# Side-chain replacements in a minibinder against a Paenibacillus NIPSNAP domain-containing protein

The site on this NIPSNAP domain-containing protein from Paenibacillus posed a problem of mixed chemistry. Its helices and loops placed proline, valine and aromatic residues beside acidic and basic ones, so a binder had to cover nonpolar surface while leaving polar groups paired or exposed to water.

Target sequence: MSKVFVEYAILPESREVYLSFMRERLRDNEKLSLLEGTDQPNLFVEIWTPVSPDEYTRMREVRLGSGDPIWGRMHPWIKGGREKLHIWHFRSIGPDE

Starting minibinder, 88 residues: KLYKVEFLYEDNEGEESLDEIVTEEELKEIHEEAIKKVKNKNSYLYNLLKNTLDVIEEGYPILAYEFEVEDEDDEGYYEYLKLKVKEV

Computed backbone of the complex, before any changes:
């Protein structure tokens, strides 16, 4: 089973608007889980499960691209801007691998 | 609500700047005017401005945001925008 991780830090002053936005994303996307660093306030990780390679390619375009009308809204809240949004695709490694 | 706005727009013809405390209505107007001013309607800058205006109009609890973007199209038209907004 493959997963996507998305990682970024949110400006402290943007925390409230970011979380308001992400609560809507969490409601609309059953594949999505959202985590915050326990020792690093405003460092967030999204986990998307399951995500195929083709879905990942489209997710990269949406999250890093120039024009998504929903996900592009969050770029101004990221500390350091869009360049600091990191996205990776991982496969699970089970105990029998 | 009041917002501290630092705004700088620059293109091939000159620049415009603003560093003021404004109302939410004035903040919307700043974004609307910037959207009209941007020449490349397919740019990241254009889409950021449109998306940010949508956030304001939909009533999200806006406290702060910022971006700094430079764009140049295939014909050499240069556009730059730096924007920082913070609720006071």
């Amino acid at each position: 089973m493959s997963k996507v991780f998305v990682e970024y830090a949110i400006l402290p002053e943007s925390r409230e608007v970011y979380l308001s936005f992400m609560r809507e994303r969490l409601r609309d996307n059953e594949k999505l889980s959202l985590l915050e660093g326990t020792d690093q306030p405003n460092l967030f990780v999204e986990i998307w499960t399951p995500v195929s390679p083709d879905e990942y390619t489209r997710m990269r375009e949406v999250r890093l691209g120039s024009g998504d009308p929903i996900w592009g809204r969050m770029h101004p809240w990221i500390k350091g801007g869009r360049e600091k949004l990191h996205i990776w695709h991982f496969r699970s490694i089970g105990p029998d691998e | 609500k009041l917002y501290k706005v630092e705004f700088l727009y620059e293109d091939n013809e000159g620049e415009e700047s603003l560093d003021e405390i404004v109302t939410e209505e004035e903040l919307k107007e700043i974004h609307e005017e910037a959207i009209k001013k941007v020449k490349n309607k397919n740019s990241y800058l254009y889409n950021l401005l449109k998306n940010t205006l949508d956030v304001i109009e939909e009533g999200y609890p806006i406290l702060a945001y910022e971006f700094e973007v430079e764009d140049e199209d295939d014909e050499g038209y240069y556009e730059y925008l730096k924007l920082k907004v913070k609720e006071v």

All structures and binding effects described here, however plausible, were computed rather than measured. Each variant was made from, and compared with, the best design so far, called the template. Residues belong to the binder unless identified as the target's.

## N to D at position 47, F to Y at position 67

The predicted binding outcome for D47 with Y67 was a loss relative to the template. N47, in helix 2, had packed against target S66 and hydrogen-bonded to its backbone, while F67, in strand 3, had rested on target P76. The variant could not be placed reliably. Losing the amide donor or adding a hydroxyl near a nonpolar contact may have been responsible.

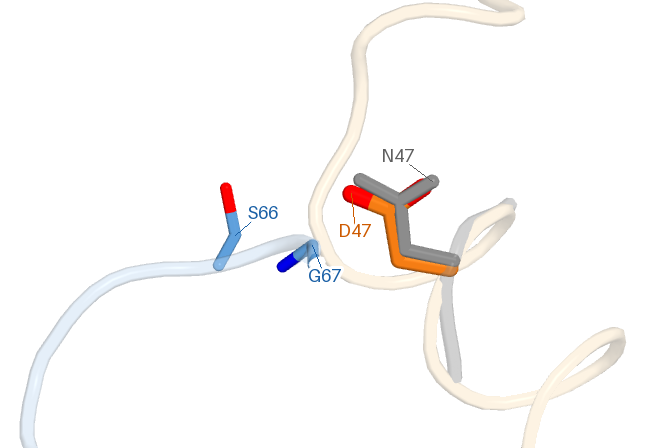
N to D at position 47, with the old side chain in gray, the new in orange, and target S66 and G67 in blue. The close-ups each come from a single predicted structure, whose polar contacts are dashed; the description keeps to bonds found in a majority of the models.

## D to E at position 54

With E54, binding was expected to stay level with the template. D54, in helix 2, had only grazed target R73, whereas the longer glutamate formed a salt bridge with it. That arginine already paired with binder E58, so a second acid may have added little. The replacement was not kept.

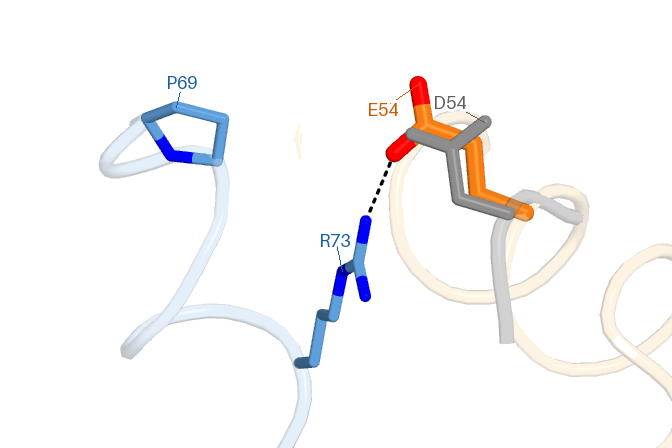
D to E at position 54, with target P69 and R73.

## Y to F at position 60

F60 was predicted to be a probable impairment. The loop residue Y60 had lain against target V17, S20 and F21 and hydrogen-bonded to target E24. Phenylalanine retained the ring without the hydroxyl, and no dependable complex emerged, suggesting that the polar tip mattered in this template.

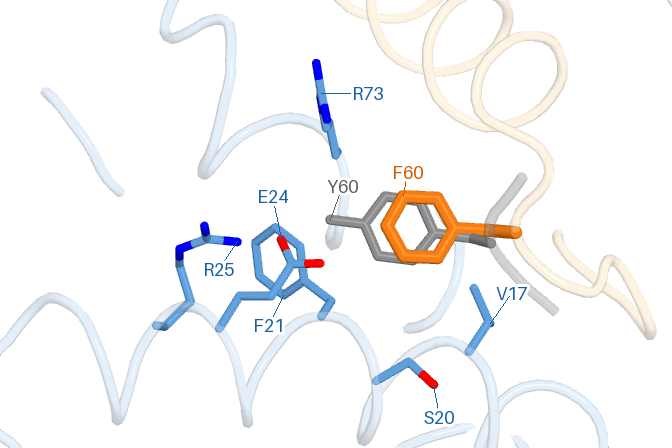
Y to F at position 60, with target residues including V17, S20, F21 and E24.

## Y to N at position 60, K to E at position 86

The variant carrying N60 and E86 was modelled as probably a worse binder, and its placement was uncertain. Asparagine removed the ring that had covered target V17, S20 and F21. In strand 4, glutamate reversed the charge of a lysine that had formed a salt bridge with target E13. Either change could have contributed.

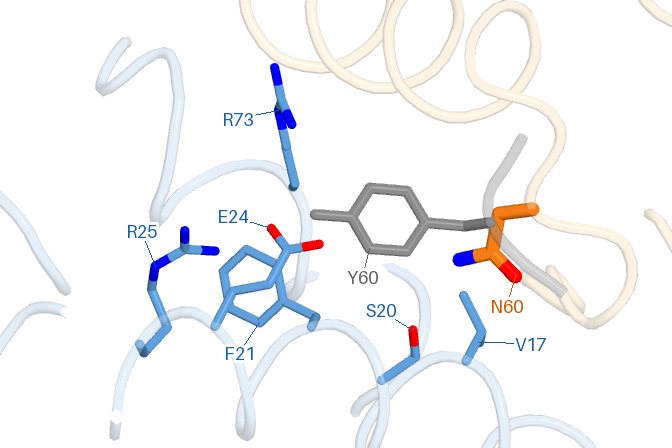
Y to N at position 60, superposed on the template's pose, with target residues including V17, S20, F21 and E24.

## L to F at position 48

When F48 was introduced into the template, predicted binding was weakened. L48, in helix 2, had met target P76, as had binder Y65 and F67. The variant had no well-defined binding mode, perhaps because another rigid ring crowded this cluster.

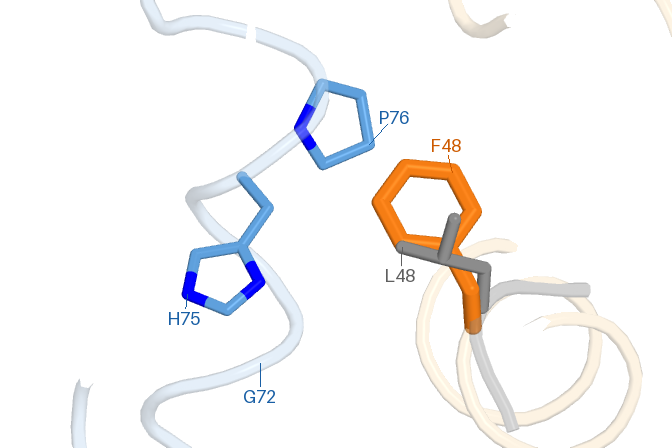
L to F at position 48, superposed on the template's pose, with target G72, H75 and P76.

## E to R at position 58, Y to E at position 65

For R58 with E65, the computed outcome was a loss. E58, in helix 2, had formed a salt bridge with target R73, and Y65, in strand 3, had leaned on target P76. The new contacts could not be established. Repulsion between arginines and lost aromatic packing were both plausible, but this variant did not separate them.

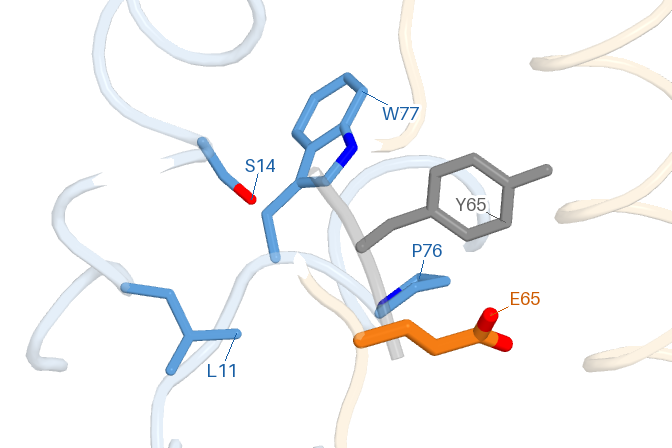
Y to E at position 65, with target L11, S14, P76 and W77.

## Y to E at position 65

With E65 alone, binding was expected to decrease. The tyrosine that had covered target P76 was gone, and no reliable arrangement was found. This replacement was thus unfavorable even without R58, probably because a carboxylate is a poor partner for the nonpolar ring of proline.

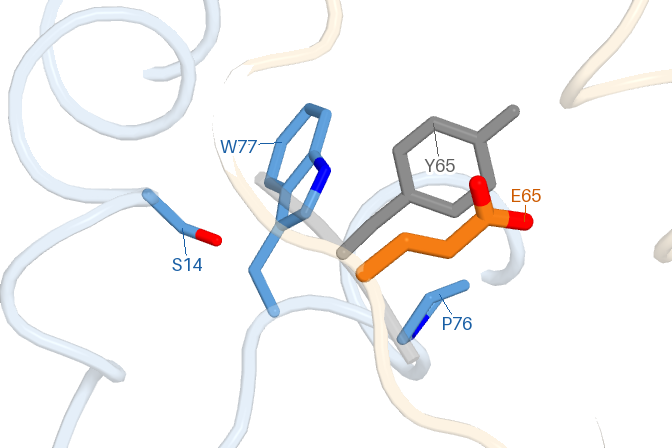
Y to E at position 65, with target S14, P76 and W77.

## L to Q at position 48, N to Y at position 51

The prediction for Q48 with Y51 was a probable impairment. In helix 2, L48 had contacted target P76, while N51 had hydrogen-bonded to the target's D68 backbone and nestled against its P69, G72 and R73. The variant's position was unresolved. Added polarity at position 48, added bulk at position 51, or both may have disturbed the fit.

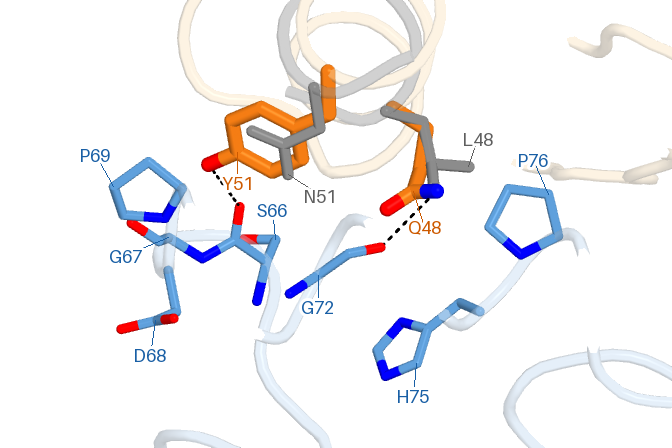
N to Y at position 51 and L to Q at position 48, with target residues including D68, P69, G72 and P76.

## E to Q at position 58, A to Q at position 64

Together, Q58 and Q64 gave what was computed to be probably a worse binder, with no trustworthy bound geometry. The first neutralized the partner of target R73. The second enlarged a strand 3 alanine that had sat against target E13 and made a backbone hydrogen bond to target S14. Lost charge and possible crowding could not be distinguished.

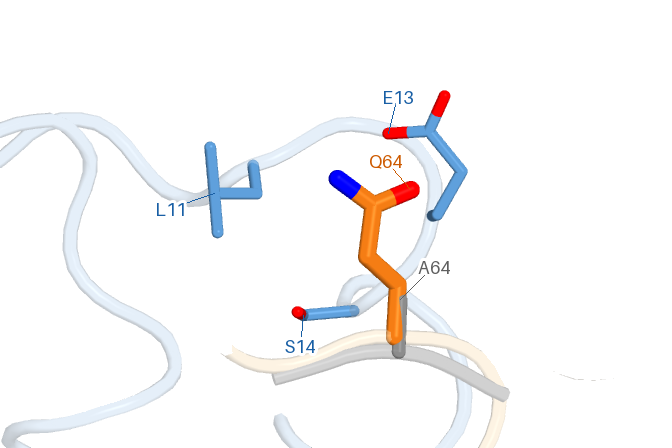
A to Q at position 64, superposed on the template's pose, with target L11, E13 and S14.

## Y to E at position 44, P to I at position 61

Introducing E44 and I61 weakened modelled binding. Y44, in helix 2, had packed against target S66 and R82 and hydrogen-bonded to target H75, while the loop residue P61 had touched target S20. The new interface was poorly determined. Removing the aromatic ring, loosening the loop, or both could have explained the result.

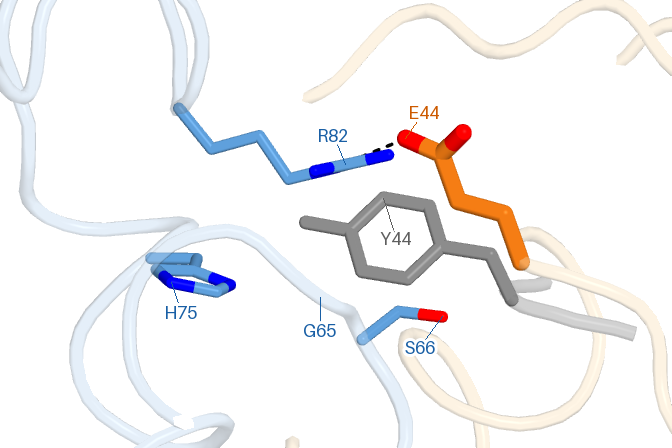
Y to E at position 44, with target G65, S66, H75 and R82.

## A to V at position 64

Against the template, the predicted outcome for V64 was a loss. Alanine had lain beside target E13, with its backbone hydrogen-bonded to target S14, and the valine variant could not be seated reliably. So close an approach may have left little room for a larger side chain, consistent with the earlier variant containing glutamine here.

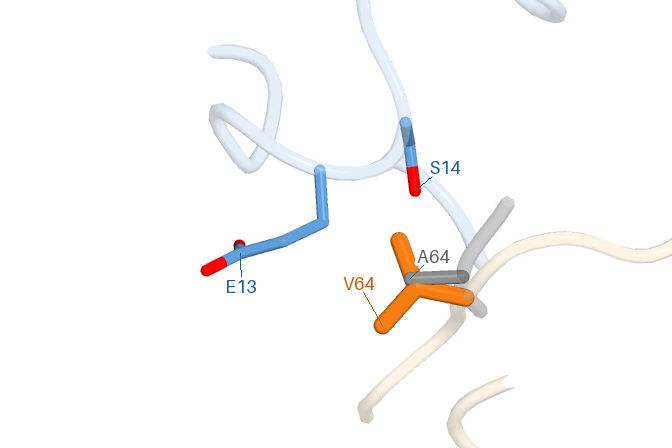
A to V at position 64, with target E13 and S14.

## V to T at position 38, I to N at position 62

With T38 and N62, binding was expected to increase greatly, and this variant became the template. Both positions lay in loops. Residue 38 made no persistent target contact before or after. I62 had only brushed target V17, whereas N62 hydrogen-bonded to target E16, pairing an amide donor with a carboxylate acceptor.

Elsewhere, L63 gained packing against target V17, E66 came near the like-charged target E13, and Y60 lost its hydrogen bond to target E24. The new bond and adjusted loop packing offered a plausible explanation, although neither replacement was tested alone.

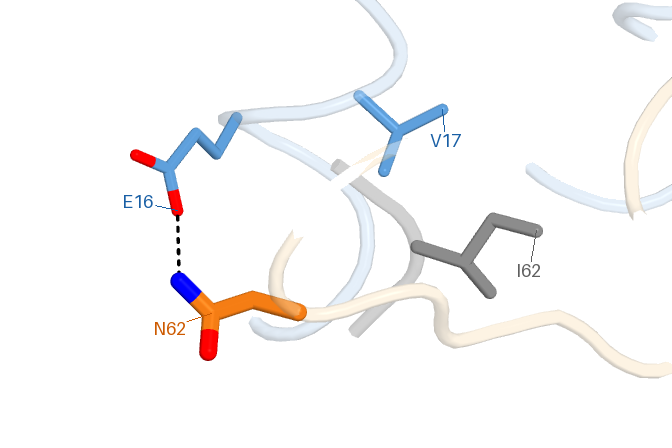
I to N at position 62, with target E16 and V17.

## Y to I at position 44

I44 was predicted to bring a large impairment. In the new template, Y44 had packed against target S66, H75 and R82 and hydrogen-bonded to that histidine. Isoleucine yielded no credible complex. Since the variant with glutamate here had also fared worse, the position appeared to favor a broad ring with a polar tip.

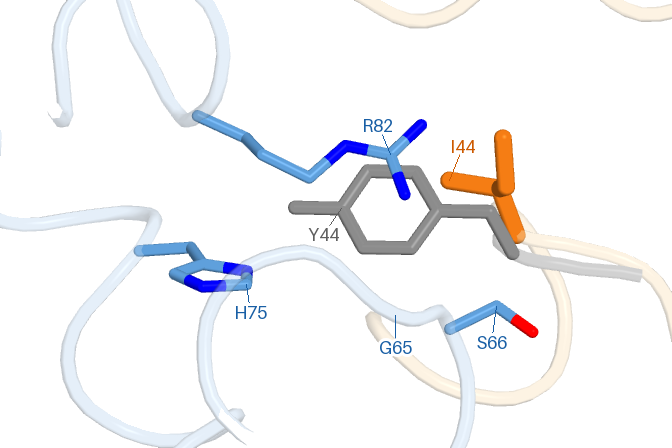
Y to I at position 44, superposed on the template's pose, with target G65, S66, H75 and R82.

## V to E at position 69

The E69 variant was modelled as probably a far worse binder. V69, in strand 3, had made no lasting contact with the target, and the variant's placement was uncertain, so contacts did not explain the result. Exchanging a strand-favoring hydrophobic residue for an acid may have disturbed the binder's own fold.

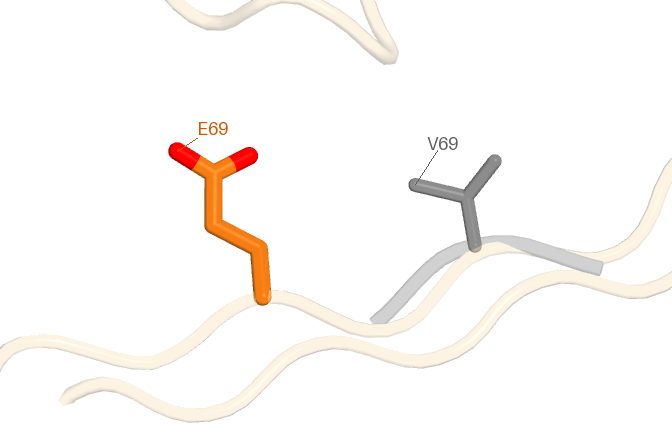
V to E at position 69, superposed on the template's pose, with no target residue near enough to draw.

## E to L at position 66

When L66 entered the template, computed binding was weakened. Leucine preserved the backbone-to-backbone hydrogen bond between strand 3 and target P76 and removed the like-charge approach to target E13. However, the packing of E66 against target L11 disappeared, as did that of L63 against target V17. These losses may have outweighed any electrostatic relief.

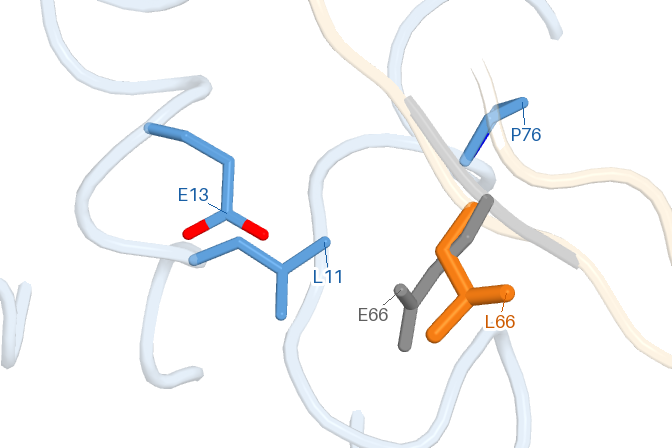
E to L at position 66, with target L11, E13 and P76.

## S to T at position 43, L to I at position 63

The predicted outcome for T43 with I63, both in loops, was essentially no change. Residue 43 skirted target S66 in either form, while I63 retained only a glancing contact with target V17. N62 lost its hydrogen bond to target E16, but Y60 regained its contacts with target F21 and E24, and P61 again met target S20. These shifts may have cancelled, and the template was retained.

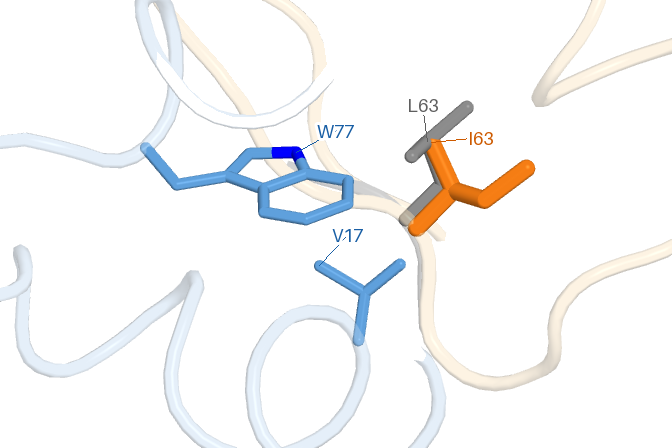
L to I at position 63, with target V17 and W77.

## E to K at position 57

K57 was predicted to be a probable improvement and was carried forward. Neither residue at this helix 2 position contacted the target consistently, leaving the gain unexplained by contacts. The charge reversal may have eased repulsion among nearby binder acids or improved longer-range electrostatics with the target.

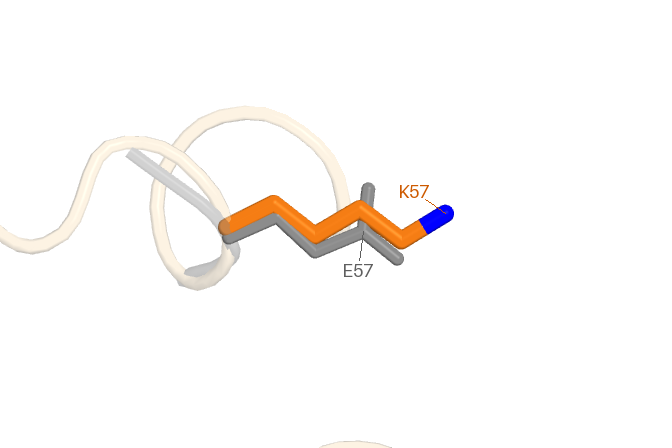
E to K at position 57, with no target residue near enough to draw.

## The final design

The best design combined V to T at position 38, I to N at position 62 and E to K at position 57. It was predicted to bind far better than the starting design, and its interface was modelled with confidence.

Final sequence: KLYKVEFLYEDNEGEESLDEIVTEEELKEIHEEAIKKTKNKNSYLYNLLKNTLDVIKEGYPNLAYEFEVEDEDDEGYYEYLKLKVKEV

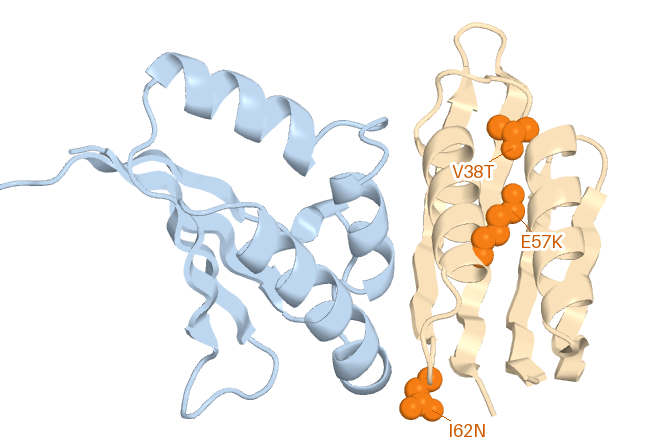
The final complex, with the target in pale blue, the binder in pale orange, and side chains differing from the start as orange spheres.

## What the target favored

The predictions favored a nonpolar cluster of L48, Y65 and F67 around target P76. Along helix 2, they favored tyrosine at position 44 beside target H75, and the best design kept asparagines at positions 47 and 51 for the target backbone, V55 against target R73 and W77, and an acid at position 58 for target R73. Positions 47, 51, 58 and 67 were changed only in pairs, and position 55 never, so their requirements were less certain.

Facing target residues 11 to 20, the preferred arrangement had tyrosine at position 60, a hydrogen-bonding amide at 62, leucine or isoleucine at 63, a small residue at 64 and glutamate at 66. Away from direct contact, the predictions favored lysine at position 57 and valine at 69, while the contribution of T38 remained unknown. They argued against added bulk at positions 48 and 64, removal of the tyrosines at 44, 60 and 65, an acid at 69, and relief of an apparent charge conflict at 66 at the cost of packing.